# Shaping a minibinder against a PadR family regulator

The surface that the binder covers on this PadR family transcriptional regulator, from the Terrabacteria group, has two parts. One is a helical face where aromatic and aliphatic side chains lie among charged ones. The other is a neighboring stretch of strands and the loop between them.

Target sequence: MYEPQQWPHRHGACGCHGPGAGGRREGFIQPCLLLLLLEKPAHGYELLDRLGDFGLAEADPGGIYRNLKRLEEEGYIASTWETGGPGPARKEYRVTPEGEDLLHAWANALTQQKKNLERFLARYQGYFGAKGGEA

The starting design is a helical minibinder of 92 residues: SEREEKYHRMAYKLYRLAEYLFERTTRLPGITRETIRRLLDHLDKGEYFFRNGIGEENDDAVQDLLDDMRDVVDDDDDKDLVDEAREEYDAL

In silico complex, binder last:
């Protein structure tokens, strides 16, 4: 019954944490989904194809679906029904203003990650470059 | 009404079935992107029926959903779950 509040979100449920939450691959899926949907509203299956652009071609489809549901439940994306003939429509997702704010926070966190990786590689290259010479 | 509640519960059951089959089937080795697309389509259709209800005009769409659910899963136990859902729907 009790639902703790962790982030400024509209629905009170807390499955989304700020940037850097979760595992490395799962922590990268959400910002990628937000960016792709901001560039162009899309259906879930289109996102499966496009995640390959970020090295996530092997991402678990269940994880993608769960991230879309979580983002929608927390108000970071919204959906509309796209009608294409008789029968039920398909969901098309788009980013909300709150989702855009979250994406900016992710971009800041990813920028810091990039700096840390660059620092590591510079020290690696410095160590092996200083020892390295031509044979 | 009682009839409306029965169709609402059925719509919820179809949606939950789509979620269950999605989670099971997408974890199988060798899963194809086409199979994943079909499973995601089932999720959308299940949610649509849950949020908008099932009317008489939707009977063909519900039967088509059940047919495709049954076709896309390989496990006999999963096919049985779809068959049970169809029996429940047909009895409404």
């Amino acid at each position: 019954m009790y639902e703790p509040q962790q982030w400024p979100h509209r629905h009170g449920a807390c499955g989304c944490h700020g940037p850097g939450a979760g595992g490395r691959r799962e922590g990268f899926i959400q910002p990628c989904l937000l960016l792709l949907l901001l560039e162009k509203p899309a259906h879930g299956y289109e996102l499966l194809d496009r995640l390959g652009d970020f090295g996530l071609a092997e991402a678990d489809p269940g994880g993608i679906y769960r991230n879309l549901k979580r983002l929608e439940e927390e108000g970071y994306i919204a959906s509309t029904w796209e009608t294409g003939g008789p029968g039920p429509a398909r969901k098309e997702y788009r980013v909300t203003p709150e989702g855009e704010d979250l994406l900016h926070a992710w971009a800041n966190a990813l920028t810091q990650q990039k700096k840390n990786l660059e620092r590591f590689l510079a020290r690696y290259q410095g160590y092996f470059g200083a020892k390295g010479g031509e044979a | 009404s009682e009839r409306e509640e029965k169709y609402h519960r059925m719509a919820y059951k179809l949606y939950r079935l789509a979620e269950y089959l999605f989670e099971r089937t997408t974890r199988l080795p060798g899963i194809t992107r086409e199979t994943i697309r079909r499973l995601l389509d089932h999720l959308d259709k299940g949610e649509y029926f849950f949020r908008n209800g099932i009317g008489e005009e939707n009977d063909d769409a519900v039967q088509d959903l059940l047919d495709d659910m049954r076709d896309v899963v390989d496990d006999d136990d999963d096919k049985d779950l779809v068959d049970e859902a169809r029996e429940e729907y047909d009895a409404l």

The binder's first helix lies along target residues Pro61 to Lys69. Its second helix runs from target Tyr45, Leu48 and Asp49 to the strand and loop region around target Trp81, Pro88 and Lys91.

All structures here are computed, so every effect on binding is a prediction, not a measurement. Each step makes one or two substitutions in the parent, meaning the best design so far, and is judged against it.

## The helical face

Step 1 combines R33E and Y48D, both in the second helix, and is predicted to diminish binding greatly. In the parent, binder Arg33 forms a salt bridge with target Asp49 and hydrogen bonds to the target backbone at Leu48 and Ala57, while binder Tyr48 rests against target Trp81 and Pro88. The variant cannot be placed reliably on the target. Charge repulsion at Asp49 and the loss of an aromatic ring are both plausible causes, and the parent is kept.

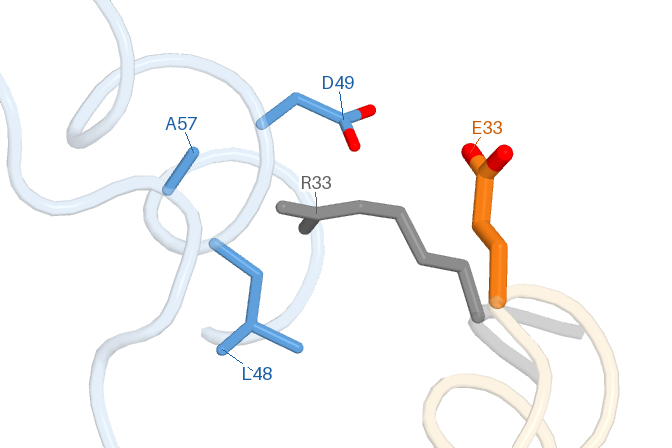
R33E, with the variant overlaid on the parent's pose, showing the old side chain in gray, the new one in orange and target Leu48, Asp49 and Ala57 in blue. These views use one predicted model apiece and draw its polar contacts as dashes; some don't hold up in repeat predictions, and the text doesn't count them.

Step 2, F22I with I36Q, is expected to reduce affinity. Phe22, in the binder's first helix, covers target Pro61, Gly62 and Tyr65, and Ile36, in the second, meets target Leu48 and Pro61. No dependable pose emerges for the variant. Removing a ring on one side of Pro61 and adding a polar amide on the other probably loosens this nonpolar cluster, though the two effects cannot be separated.

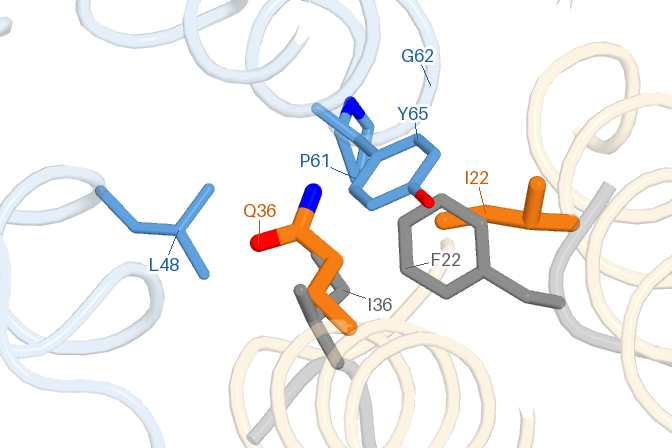
F22I and I36Q beside target Leu48, Pro61, Gly62 and Tyr65.

Step 3 makes R33L alone, which is disfavored by the calculation. The binding geometry becomes uncertain, but a leucine side chain can supply neither the salt bridge to target Asp49 nor the hydrogen bonds to the target backbone. Together with step 1, this suggests that position 33 benefits from a positively charged hydrogen bond donor.

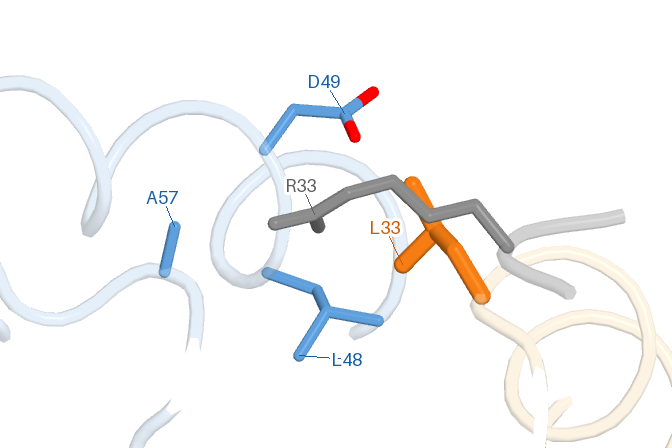
R33L with target Leu48, Asp49 and Ala57.

## The loop at Pro88 and the surface around Tyr65

Step 4 introduces K45Q and V73L and is predicted to boost binding. In the binder's second helix, Lys45 lies against target Pro88; Gln45 keeps that contact and adds a hydrogen bond to the backbone of target Ala89. Binder position 73, in a loop, makes no lasting contact with the target as either valine or leucine.

Other contacts rearrange. Binder Lys13, Asp41 and Tyr48 now meet target Tyr2, Pro88 and Thr83, respectively, while binder Tyr48 and Phe49 leave Pro88 and binder Arg33 loses its bond to target Ala57. An amide suits the exposed backbone of a loop, making Gln45 an attractive explanation, but it is not tested alone. Both substitutions pass into the new parent.

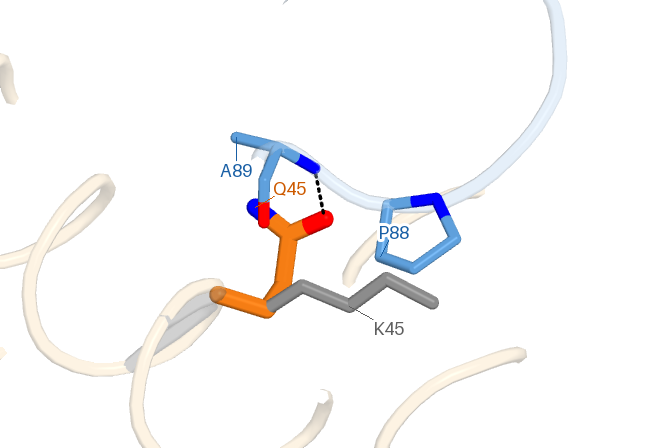
K45Q near target Pro88 and Ala89, with the old binder overlaid on the new pose.

Step 5 pairs E19F with F22E in the first helix and is predicted to be highly damaging. The parent's Glu19 hydrogen bonds to target Tyr65 and forms a salt bridge with target Lys69, next to the patch covered by binder Phe22. The variant has no trustworthy pose. The swap preserves the binder's composition, but it presumably puts a ring where a charge is useful and a charge against a largely nonpolar surface.

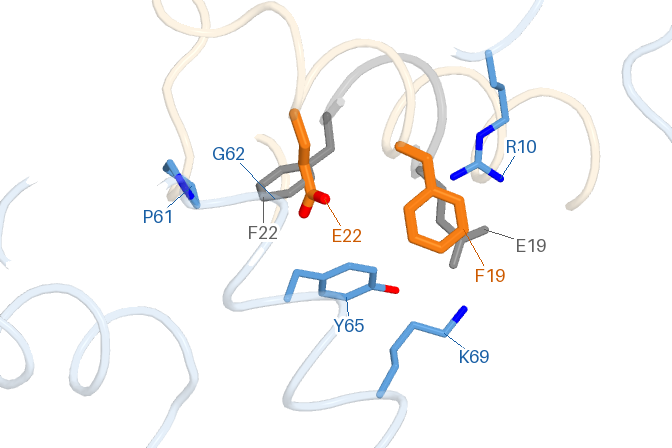
E19F and F22E overlaid on the parent's pose, with target Arg10, Pro61, Gly62, Tyr65 and Lys69.

In step 6, T26Q and Q45F together are expected to reduce affinity sharply. Thr26, in the binder's first helix, sits against target Pro61, where the longer glutamine may fit poorly. At binder position 45, a phenylalanine side chain cannot hydrogen bond to target Ala89. With no reliable model of the complex, either change could be responsible.

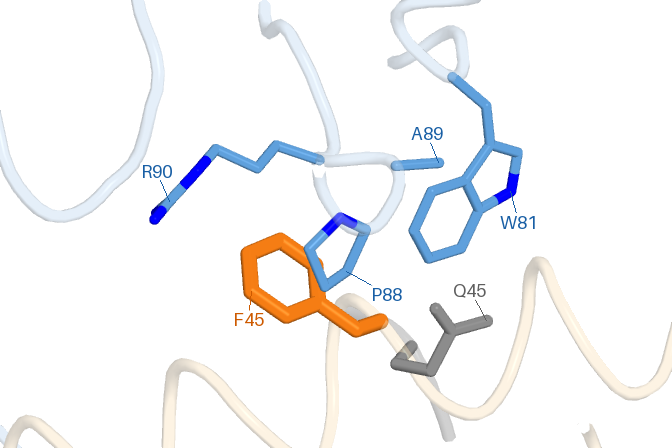
Q45F among target Trp81, Pro88, Ala89 and Arg90.

Step 7, L43I with L81A, is predicted to be advantageous. Position 43, in the binder's second helix, contacts target Tyr65 with either side chain. Leu81, in its fourth helix, only grazes target Trp7, and Ala81 has no persistent partner on the target. The contact between binder Lys13 and target Tyr2 also disappears. These contacts do not explain the gain, but both substitutions are carried forward.

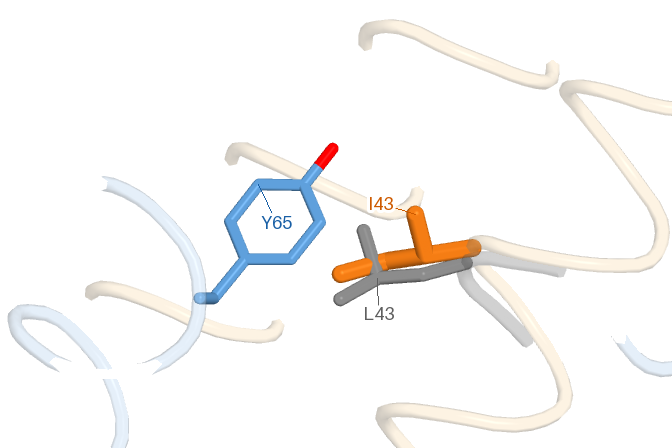
L43I next to target Tyr65.

## Charged residues at the borders

Step 8 makes the single substitution R27M, which is predicted to diminish binding substantially. Arg27, in the binder's first helix, forms a salt bridge with target Asp60, although it also lies near the like charge of target Arg66. Met27 holds no steady contact, and the binder shifts on the target. The salt bridge appears to be worth more than any relief from repulsion, perhaps because it helps position the helix.

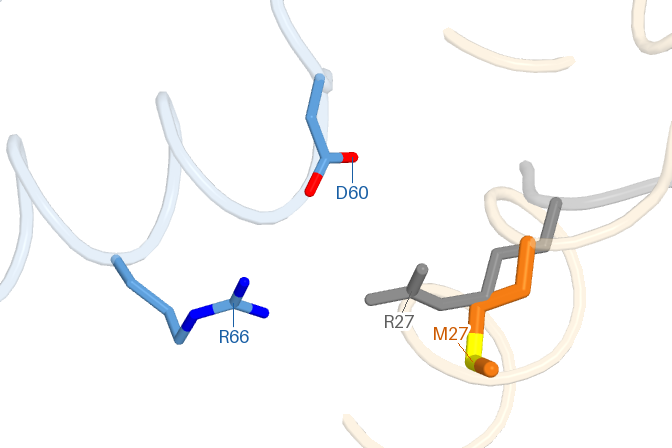
R27M with target Asp60 and Arg66.

Step 9, D44R, is strongly disfavored by the calculation. Asp44, in the binder's second helix, fits against target Arg90 and Lys91 and hydrogen bonds to the Lys91 backbone. The variant finds no convincing placement. A short, negative hydrogen bond acceptor suits this basic strand, whereas arginine probably brings both excess length and an unfavorable charge.

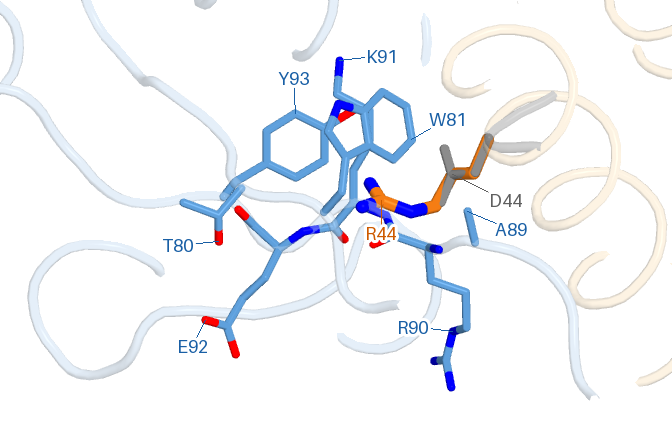
D44R overlaid on the parent's pose, with target residues including Trp81, Arg90, Lys91 and Tyr93.

## The first helix across Tyr65, Arg66 and Lys69

Step 10 combines E19L and E23L and is expected to reduce affinity markedly. In the parent, Glu19 lies against target Tyr65, hydrogen bonds to it and pairs with target Lys69, while Glu23 pairs with target Arg66. Leu19 keeps only the packing against Tyr65, and Leu23 scarcely reaches target Gly62 and Arg66. Binder Arg51 also ends up near the like charge of target Lys69. Nonpolar side chains seem to be poor replacements for acids opposite this basic stretch.

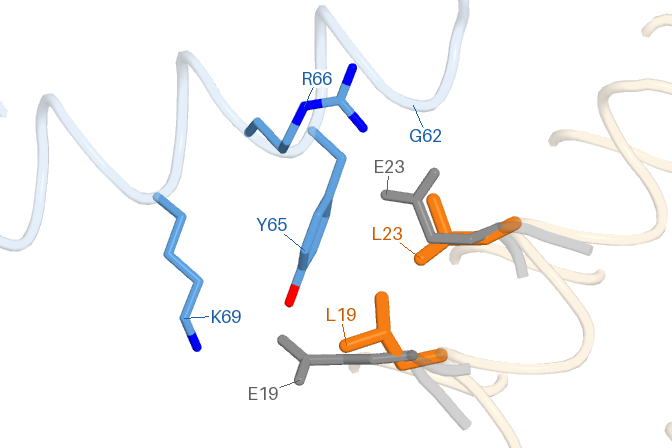
E19L and E23L facing target Gly62, Tyr65, Arg66 and Lys69.

Step 11 tries E19W and E23D at the same positions and is predicted to be severely damaging. Binder Asp23 retains the salt bridge with target Arg66, and Trp19 spreads over target Tyr65, Arg66 and Lys69 without the polar bonds of glutamate. Binder Leu40 and Asp44 gain contacts with Tyr65, and binder Glu47 pairs with Lys69. However, binder Phe22, Thr26 and Asp44 lose their packing against target Tyr65, Pro61 and Arg90, respectively. The new contacts apparently fail to make up for those they displace.

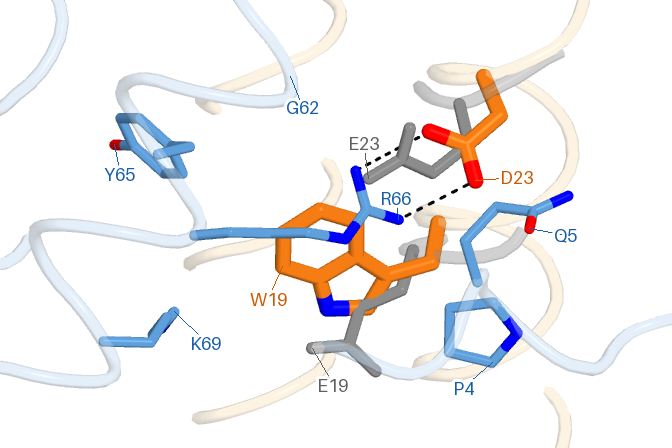
E19W and E23D with target residues including Tyr65, Arg66 and Lys69.

In step 12, F22V with R51M is predicted to diminish binding greatly. Arg51, in the binder's second helix, has no stable target contact in the parent, whereas valine is probably too small to replace binder Phe22 over target Pro61, Gly62 and Tyr65. The variant's pose is unresolved. Isoleucine, glutamate and valine at position 22 all appear in poorer designs, which points to a need for the ring, although each comes with a second substitution.

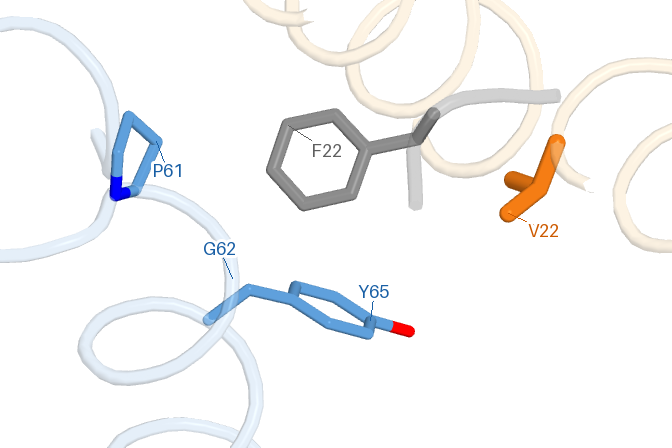
F22V overlaid on the parent's pose, with target Pro61, Gly62 and Tyr65.

Step 13 brings E19M and R51K, a pair that the calculation strongly disfavors. Binder Met19 merely brushes target Tyr65 and makes neither the hydrogen bond nor the salt bridge of glutamate. Binder Lys51 sits near the like charge of target Lys91, and binder Thr26 loses contact with target Pro61. Lost polar bonds and added repulsion may both contribute.

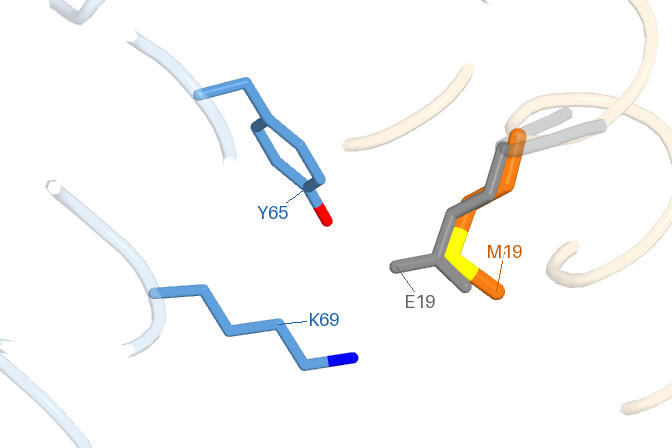
E19M beside target Tyr65 and Lys69.

Step 14, E23K alone, is expected to reduce affinity. The salt bridge from binder Glu23 to target Arg66 is lost, and Lys23 finds no steady partner. This supports the value of an acid at position 23, though step 11 shows that keeping one does not guarantee a good outcome.

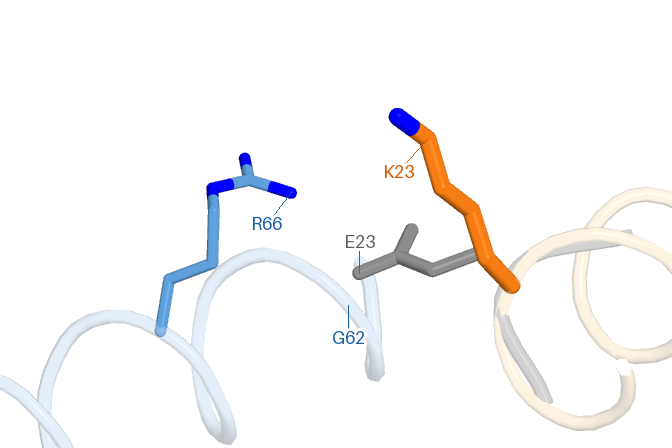
E23K with target Gly62 and Arg66.

## The second helix from Tyr45 to the strands

Step 15 joins L40R to D44I and is predicted to be very damaging. The parent's Leu40 leans on target Tyr45, and its Asp44 bonds to the backbone of target Lys91. The modeling yields no reliable complex. Arginine would bring a charge into largely nonpolar surroundings, and an isoleucine side chain cannot accept a hydrogen bond, so both substitutions are suspect.

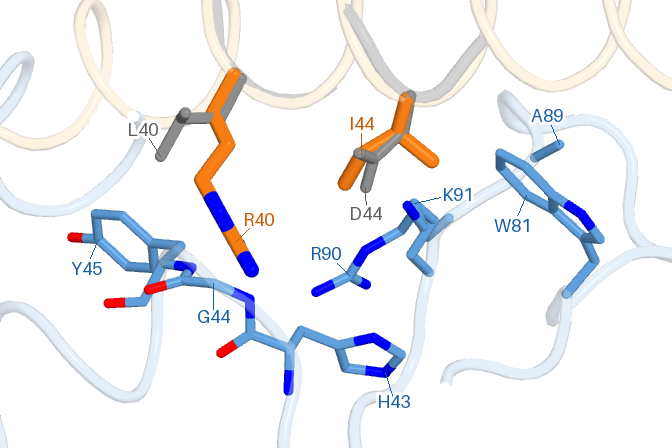
L40R and D44I overlaid on the parent's pose, with target residues including Gly44, Tyr45, Arg90 and Lys91.

Step 16, D44F with N52F, is expected to reduce affinity steeply. Binder Asn52 makes only glancing contact with target Trp81 in the parent, and the variant cannot be positioned with confidence. Arginine, isoleucine and phenylalanine at binder position 44 are all bulkier than aspartate and all lack its carboxylate, a likely common cause, though a contribution from N52F cannot be excluded.

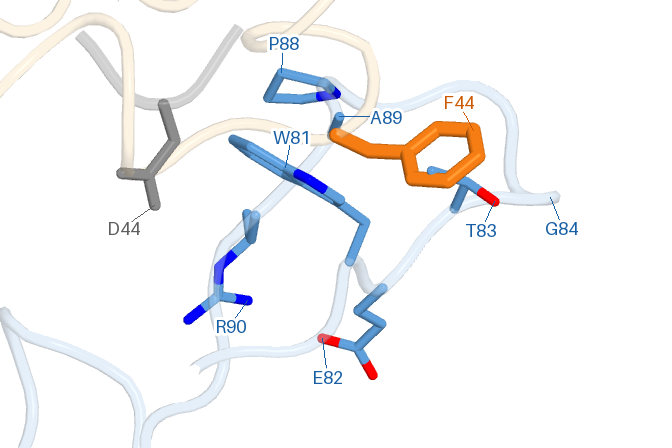
D44F overlaid on the parent's pose, with target residues including Trp81, Thr83, Pro88 and Arg90.

Step 17 makes L40W alone and is predicted to boost binding. Where binder Leu40 contacts only target Tyr45, Trp40 reaches target Gly44, Tyr45, Leu48, Ile64, Tyr65 and Leu68. Binder Arg33 also gains packing against Leu48. The broad indole ring appears to fill a nonpolar hollow between target helices that leucine leaves partly empty and that would poorly suit the arginine of step 15. The substitution is kept.

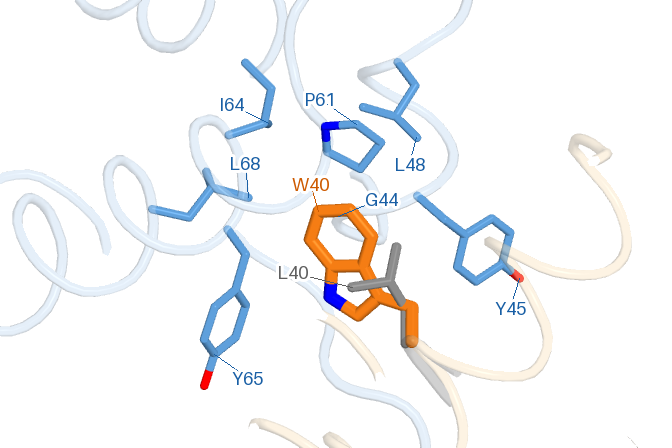
L40W among target Gly44, Tyr45, Leu48, Pro61, Ile64, Tyr65 and Leu68.

## The interface as a whole

The best design carries L40W, L43I, K45Q, V73L and L81A and is predicted to bind far better than the starting design, in a confidently modeled pose.

Its sequence is: SEREEKYHRMAYKLYRLAEYLFERTTRLPGITRETIRRLWDHIDQGEYFFRNGIGEENDDAVQDLLDDMRDVLDDDDDKDAVDEAREEYDAL

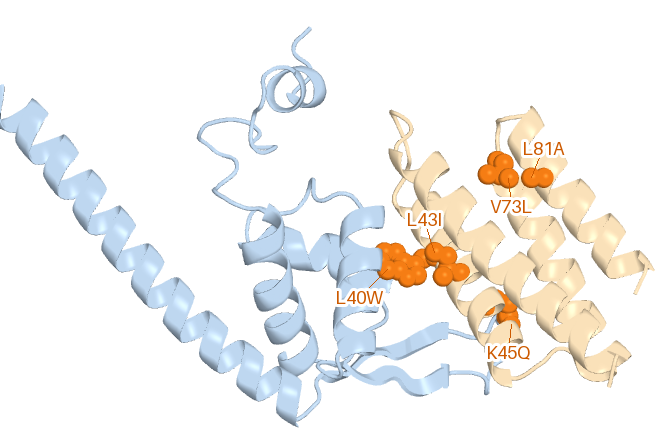
The final complex, with the target in pale blue, the binder in pale orange and the side chains that differ from the start as orange spheres.

The predictions favor a binder with a nonpolar center on the target's helical face. Tryptophan at binder position 40 is the one gain traced to a single substitution. Around it, binder Phe22, Thr26, Ile36 and Ile43 cover the surface from target Pro61 to Tyr65, although the evidence for each comes from paired changes.

Around that center, the predictions favor matched charges. Binder Arg27 and Arg33 face target Asp60 and Asp49, and binder Glu19 and Glu23 face target Lys69 and Arg66, with Glu19 also bonding to Tyr65. Along the strands and loop, the preferred design reaches the target backbone through a short acid at position 44 and an amide at 45, while binder Glu47 and Tyr48 lie against target Trp81.

The changes to avoid, by these predictions, are neutralizing or reversing the paired charges, giving up the ring at position 22, putting charge into the nonpolar center and placing a bulky residue at 44. Added hydrophobic bulk is favored where the target offers a nonpolar hollow, and disfavored where it replaces a salt bridge or a hydrogen bond to the backbone.